The target is a DUF1273 family protein from an Oscillospiraceae bacterium, or possibly one domain of it. Its site is a mostly helical surface with a short stretch of loop, and the binder is a 65-residue minibinder.

Target sequence: MISKKEVPGVKICCFTGHRTIAPTTRTYLVALLNKTLEDLIADGFTEFRTGGARGFDTLAALSVLALRQKHPHVRLCLYLPCRDQTKDWPLGDHVIFENILKQADEVHYLFPTYEKGCMHARNRALVDGSDLCIAYLTENRGGTLYTCSYALKQGVALLNLYDKLS

Starting binder: QKKETEAEKNRSFAEAMLLILEVMAQPAKGKIVPEKDAEELRKAAAEGLEKAQKEFNKLKKKYMQ

This is the structural model for those sequences.
Amino acid sequence: MISKKEVPGVKICCFTGHRTIAPTTRTYLVALLNKTLEDLIADGFTEFRTGGARGFDTLAALSVLALRQKHPHVRLCLYLPCRDQTKDWPLGDHVIFENILKQADEVHYLFPTYEKGCMHARNRALVDGSDLCIAYLTENRGGTLYTCSYALKQGVALLNLYDKLS
Amino acid sequence: QKKETEAEKNRSFAEAMLLILEVMAQPAKGKIVPEKDAEELRKAAAEGLEKAQKEFNKLKKKYMQ
């Protein structure tokens, strides 16, 4: 209920997707993300929300940051379940996360440390107040399905990029 | 969860740097990092993270900035 929707002129896009992206798909998905984001920016979208997870969240966040170089008004907002989610991640994944975190315009932590249900709480916070949810949903399961279902329940428009790649 | 070996850390670092270059360079410069340059970063990472970082900074200037 309390969201940036009460601020006129702010259009908000959130992202949800699987944590594993096949390498052969990644190049095509990045190209589609760039095209989609350019179209959204041209349509007046200014705030882009990612969850800080590996996989699609990472690609989306990096793509937003890349386009921010050309469109300085674009903002990346991170919605993180807890402060220590990258503990025990491989070095490369941690480095990418820190690179994104350092550049984000806003960072929101749902909880100080991991708690049962924090991933779902983060996913709901991503969607609440968003005008569009961009998904990469290839399997009818998991947190991505949860977030997509929640977006539909809340009346948030949903665009699944998997539909455009297949 | 098993802890990464040093070799695994170095490899994952190189792949992370290449992913950053792949995603962030295209819209700004319209360039793709050639495979030869990608392999030089991988070789540098095999020698150590400091060398990988140095090579990444070179590629960043060439393709991102």

Every structure and outcome here is a computed prediction, untested by experiment. Mutations always refer to the binder, and each variant is built on and compared with the running best, initially the starting binder.

## Variant 1

Q: What does K9R do in the binder's first helix?

A: It is expected to hurt badly. K9 lies against target L91, but the variant cannot be placed reliably. Arginine keeps the positive charge, and the contacts do not explain so large a loss.

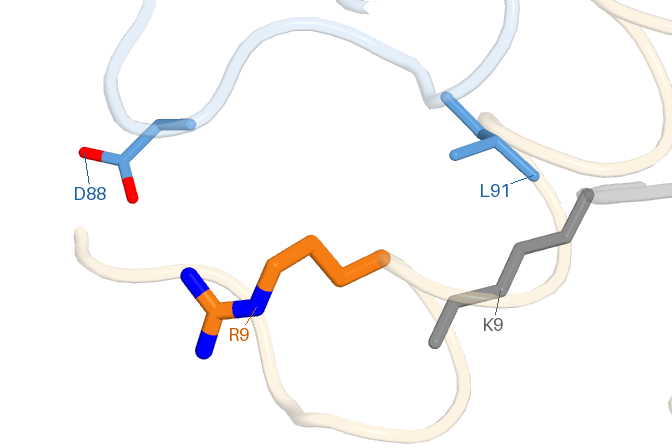
K9R laid onto the earlier pose near target D88 and L91, with the old side chain gray, the new one orange and target residues blue. Each close-up shows one of several predicted models, with close polar atoms joined by dashes; the text counts only contacts that most of the models share.

## Variant 2

Q: How does E22M, further along that helix, fare?

A: This mutation is expected to hurt severely. E22 forms a salt bridge with target R26 and a hydrogen bond with target T27. Methionine cannot replace these, which may matter in this particular design, though the pose is too uncertain to tell.

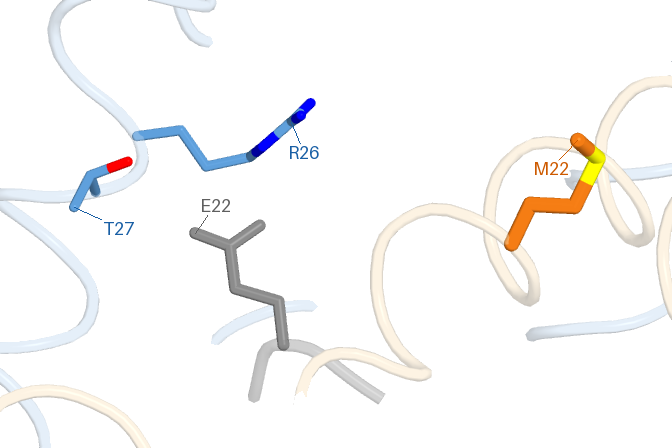
E22M laid onto the earlier pose beside target R26 and T27.

## Variant 3

Q: What follows from I20Q+G30D+E55M?

A: The set is expected to help and becomes the running best. In the first helix, Q20 keeps isoleucine's contacts with target L62 and I96 and adds a hydrogen bond to target N99. Glutamine plausibly suits a spot where nonpolar and polar surfaces meet.

Binder L19 gains target L62 and binder Q26 gains target V30 and A31, while binder M24 loosens from target L65 and A66. Positions 30 (loop) and 55 (third helix) make no steady contact, but no single mutation can take the credit.

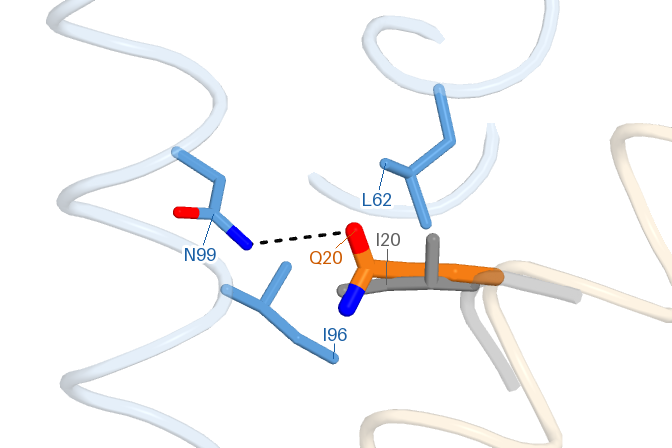
I20Q with target L62, I96 and N99.

## Variant 4

Q: What about E4M+K9V+P27W?

A: Together they are expected to hurt greatly. In the running best, loop residue E4 touches target P90 and hydrogen-bonds to the backbone of target L91, K9 touches that leucine, and P27 in the first helix meets target A66 and L67. No dependable pose emerges. Lost hydrogen bonding or tryptophan's bulk could be responsible.

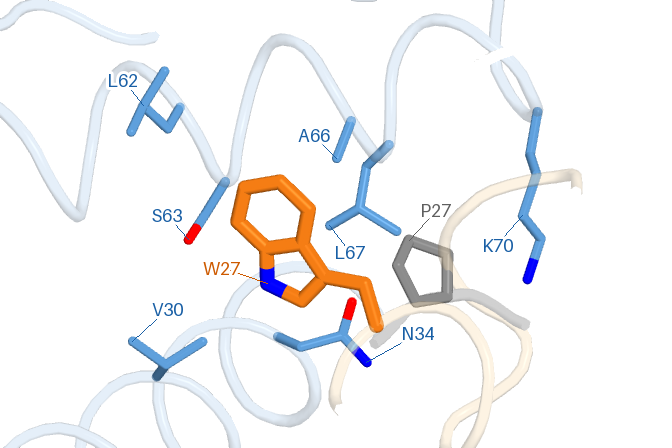
P27W laid onto the earlier pose near target N34, A66, L67 and K70.

## Variant 5

Q: How does E4V+A16I+M24Q compare?

A: It is expected to hurt heavily, and its placement is uncertain. Valine lacks E4's hydrogen-bonding group. In the first helix, A16 nestles against target G92 and I96, where isoleucine may be too large, while M24 only grazes target A66 and Q69.

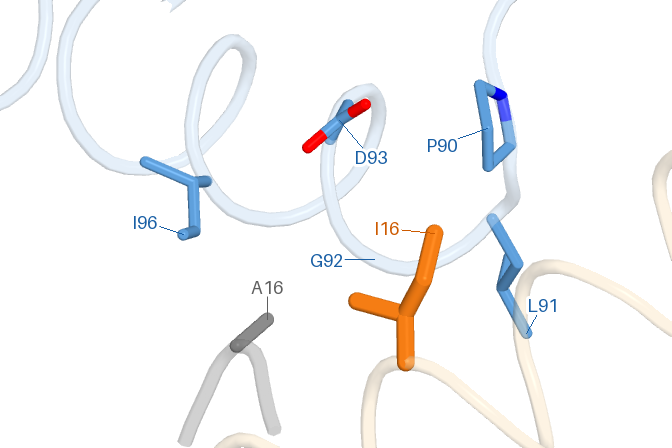
A16I laid onto the earlier pose near target G92 and I96.

## Variant 6

Q: What is the effect of E4P+K9R+F13M?

A: The combination is expected to hurt a great deal. P4 loses E4's hold on target P90 and L91, R9 only brushes that leucine, and binder L49 in the third helix leaves it. M13, in the first helix, keeps phenylalanine's contacts with target L91 and V95. Weaker enclosure of target L91 is a likely cause.

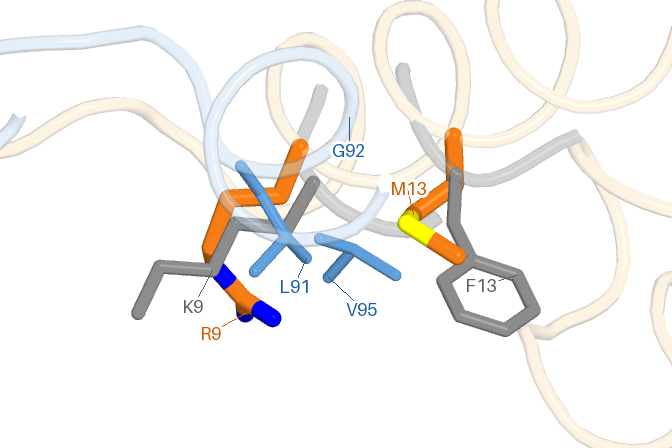
F13M and K9R with target L91, G92 and V95.

## Variant 7

Q: Where does E4W+S12Q+L19W lead?

A: It is expected to hurt sharply, with no trustworthy pose. Besides replacing E4, it enlarges two first-helix residues: S12, which hydrogen-bonds to the backbone of target G92, and L19, which rests against target R26, L59 and L62. Crowding is plausible but cannot be pinned on one mutation.

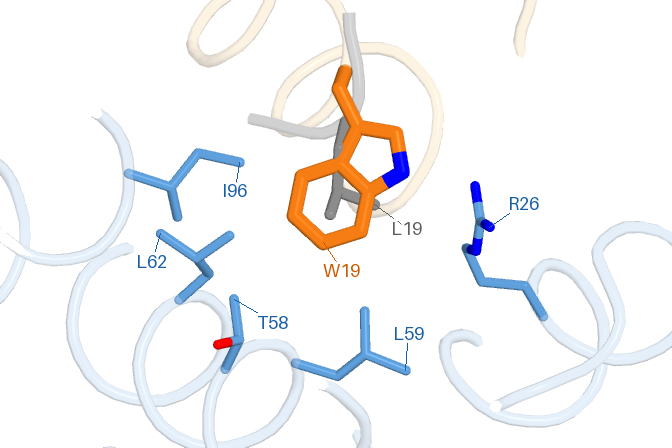
L19W with target R26, L59, L62 and I96.

## Variant 8

Q: What does K9F+A16G+P27A change?

A: These mutations are expected to hurt considerably, and the binder's position becomes unclear. Phenylalanine puts a rigid ring where K9 met target L91. Glycine removes the methyl facing target G92 and I96 and may weaken the helix, while alanine offers target A66 and L67 less surface.

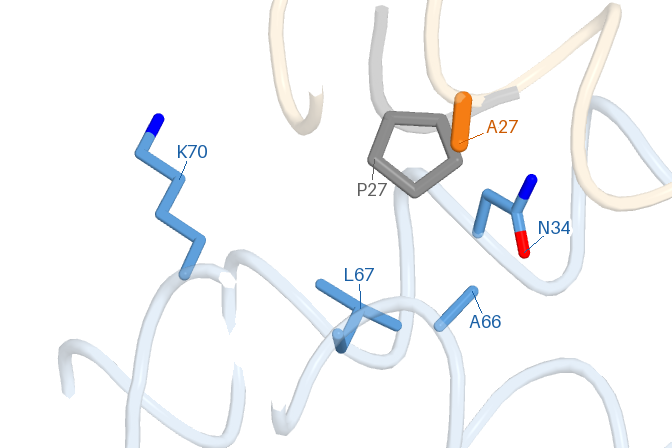
P27A with target N34, A66, L67 and K70.

## Variant 9

Q: How does K9R behave in the current running best?

A: It is expected to hurt, though less than in variant 1. R9 still touches target L91. Further away, binder Q26 loses target A31 and N34, while binder L19 gains target I96 and binder M24 regains target A66. These mixed shifts give no clear reason for the preference for lysine.

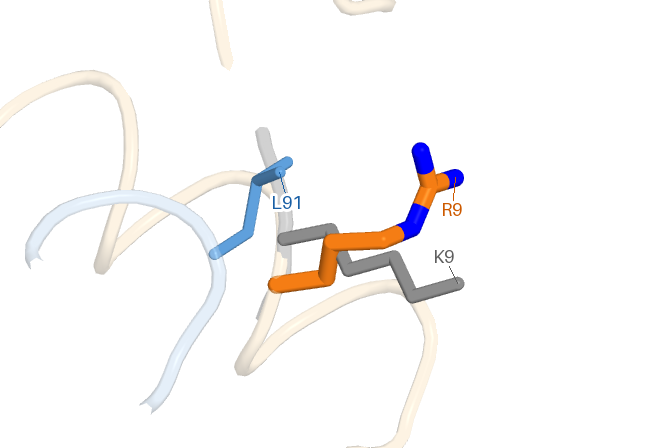
K9R beside target L91.

## Variant 10

Q: What comes of N10K+P27V+E47K?

A: This trio is expected to help, and it is carried forward. V27 meets target A66 and L67 just as proline did. Positions 10 (first helix) and 47 (second helix) make no steady contact before or after. The contacts leave the gain unexplained, although a restored backbone NH at position 27 or the added positive charge might contribute.

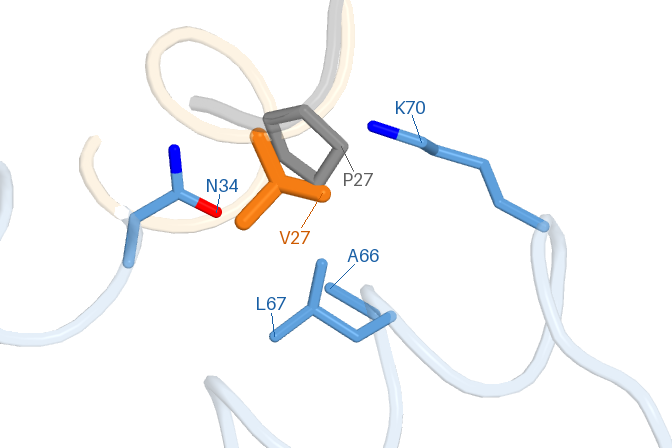
P27V with target N34, A66, L67 and K70.

## Variant 11

Q: What does A28I do in the first helix?

A: It is expected to hurt substantially. Neither side chain steadily touches the target, yet binder F13 loses target L91. The larger, branched residue may disturb the binder's own packing and so shift the interface.

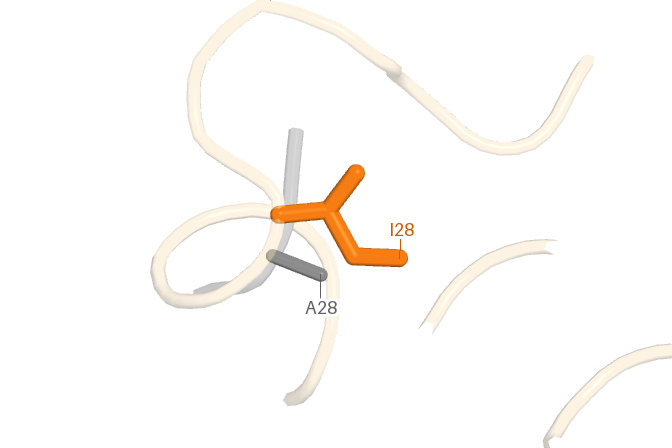
A28I, with no target residue close enough to be drawn.

## Variant 12

Q: How does E22M fare in the current running best?

A: Here it is expected to help, and the variant becomes the running best. M22 trades the salt bridge to target R26 and hydrogen bond to target T27 for packing against target R26 and V30. Binder Q26 leaves target A31 and hydrogen-bonds to the backbone of target T27, while binder V27 gains target N34 and S63.

Methionine's flexible, nonpolar chain can lie along an arginine's stem and against a valine. The reversal from variant 2 suggests that its benefit depends on mutations adopted since.

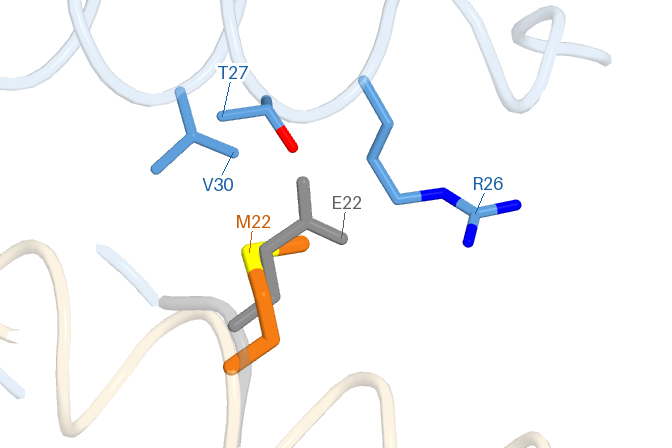
E22M with target R26, T27 and V30.

## Variant 13

Q: What results from F13I+L19Y+L49Q?

A: The variant is expected to hurt markedly. I13 keeps target L91 but loses target V95, Y19 keeps target R26, L62 and I96 but loses target L59, and Q49 leaves target L91 and only skims target V95. Binder M22 also loses target V30. A new contact between binder M64 and target Q69 apparently cannot offset the thinner hydrophobic packing.

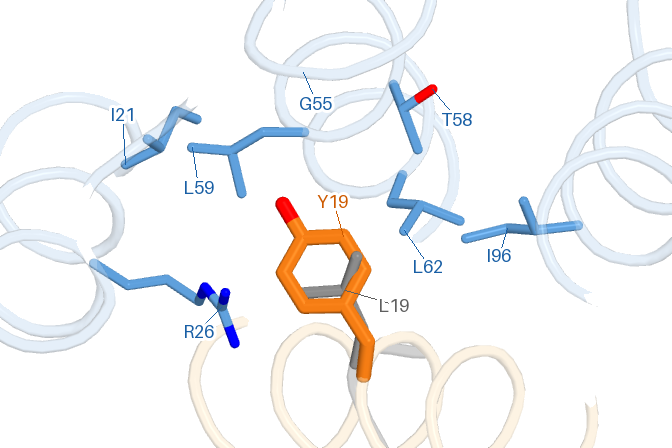
L19Y with target R26, L59, L62 and I96.

## Variant 14

Q: How does Q1Y+K9Y+F13Y perform?

A: It is expected to hurt by a wide margin. Q1, in the terminal loop, hardly reaches target D88 and P90, whereas Y1 touches target W89, L91 and H94 and forms a backbone hydrogen bond with target K87. Binder K2 similarly bonds to target W89, binder V23 gains target V30, and Y9 keeps target L91.

However, Y13 retains only target V95, and binder E4, Q20 and L49 lose packing with target P90, I96 and L91, respectively. The new contacts seem to displace more valuable ones.

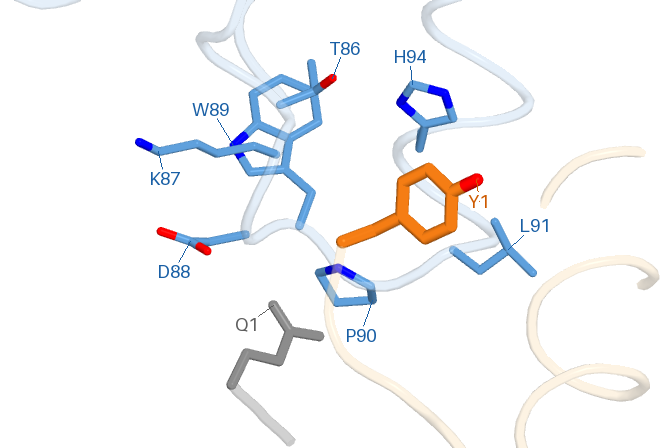
Q1Y near target K87, W89, L91 and H94, with the old binder laid onto the new pose.

## Variant 15

Q: What happens with K9W+Q26V+V27E?

A: This set is expected to hurt severely and yields no reliable pose. Tryptophan adds bulk beside target L91. Late in the first helix, valine lacks the amide of Q26, which hydrogen-bonds to target T27, and glutamate brings charge to V27's partly nonpolar site by target A66 and L67. Any of these could contribute.

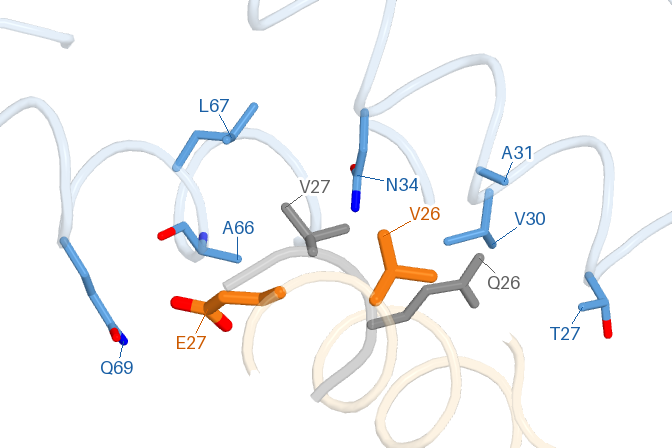
V27E and Q26V near target T27, V30, A66 and L67.

## Variant 16

Q: What does V23I, in the first helix, do?

A: It is expected to hurt. Isoleucine keeps valine's contact with target L62 and adds target V30 and L59. Binder Q26 regains target A31 but loses its hydrogen bond to target T27, and binder V27 loses target N34 and S63. The extra carbon may nudge the helix out of its favored position.

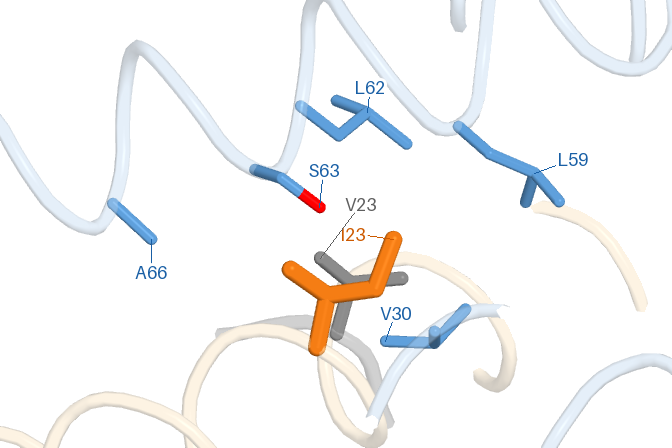
V23I with target V30, L59 and L62.

## Variant 17

Q: How does Q20F+V23Q+Q26L turn out?

A: The mutations are expected to hurt greatly. F20 still touches target L62, I96 and N99 but loses the hydrogen bond to the asparagine, and L26 gives up target T27 and V30. Q23 keeps target L62 and gains a hydrogen bond to target S63, yet binder V27 loses that serine and binder M22 loses target R26. The lost bonds and packing probably outweigh the gain.

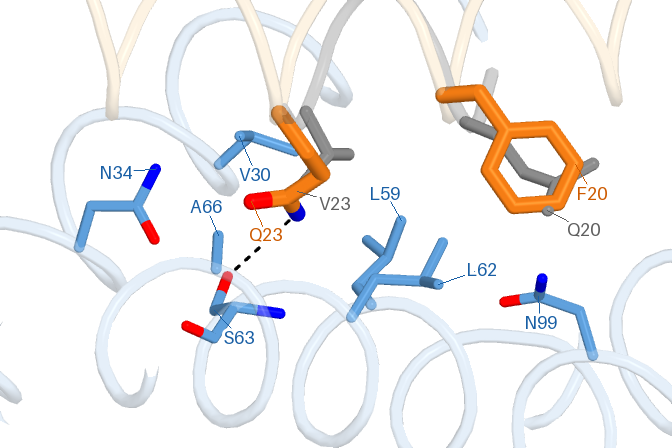
V23Q and Q20F near target L62, S63 and N99.

## Variant 18

Q: What is the effect of F13R?

A: It is expected to hurt. F13 sits firmly against target L91 and V95, whereas arginine only brushes these and target G92. Binder A16 loses target I96 and binder L49 loses target L91. A flexible, charged chain seems a poor substitute for a ring on this nonpolar patch.

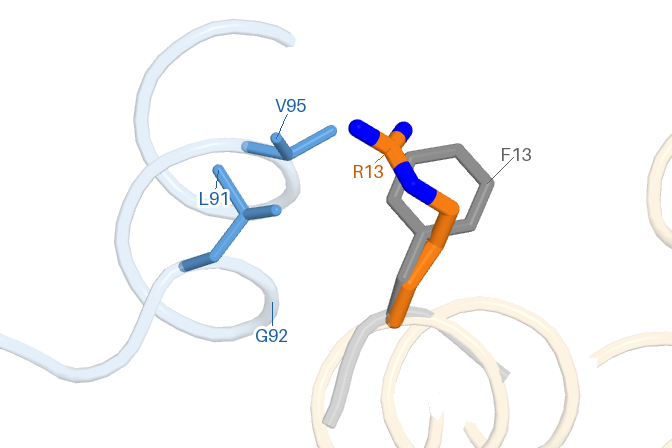
F13R with target L91, G92 and V95.

## What this target wants from a binder

The overall best is variant 12, carrying N10K+I20Q+E22M+P27V+G30D+E47K+E55M. It is predicted to be far better than the start, with a confidently modelled interface.

Final binder: QKKETEAEKKRSFAEAMLLQLMVMAQVAKDKIVPEKDAEELRKAAAKGLEKAQKMFNKLKKKYMQ

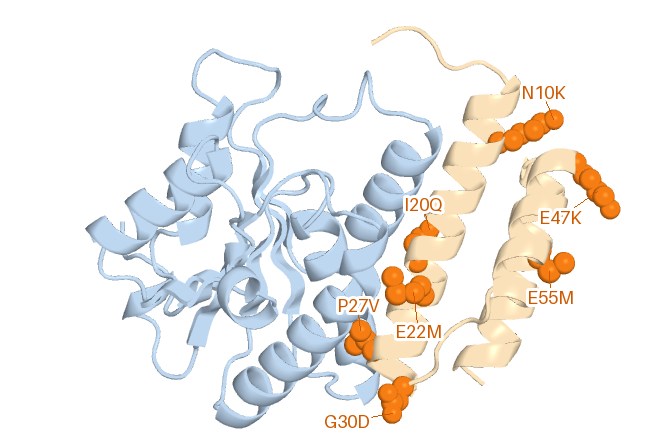
The final complex, with the target pale blue, the binder pale orange and side chains that differ from the start as orange spheres.

The predictions favor a long first helix that covers two nonpolar patches. At one end, binder K9, F13 and L49 enclose target L91, with F13 also covering target V95. Binder E4 and S12 hydrogen-bond to the nearby target backbone, and small A16 fits against target G92 and I96. Further along, binder L19 and V23 supply modest aliphatic side chains around target L62, and binder V27 meets target A66 and L67.

At the polar edges, the predictions favor glutamines at binder positions 20 and 26, bonding to target N99 and the backbone of target T27. Methionine at binder position 22 is favored against target R26 and V30, but only in the later design.

Single mutations argue against arginine at binder positions 9 and 13 and isoleucine at 23 and 28. Large aromatics at 9, 19, 20 or 27 and replacements of E4 also look unfavorable, though they appear only in combinations. Extra contacts are best avoided when they come at the cost of the packing around target L91 or the hydrogen bonds at the edges.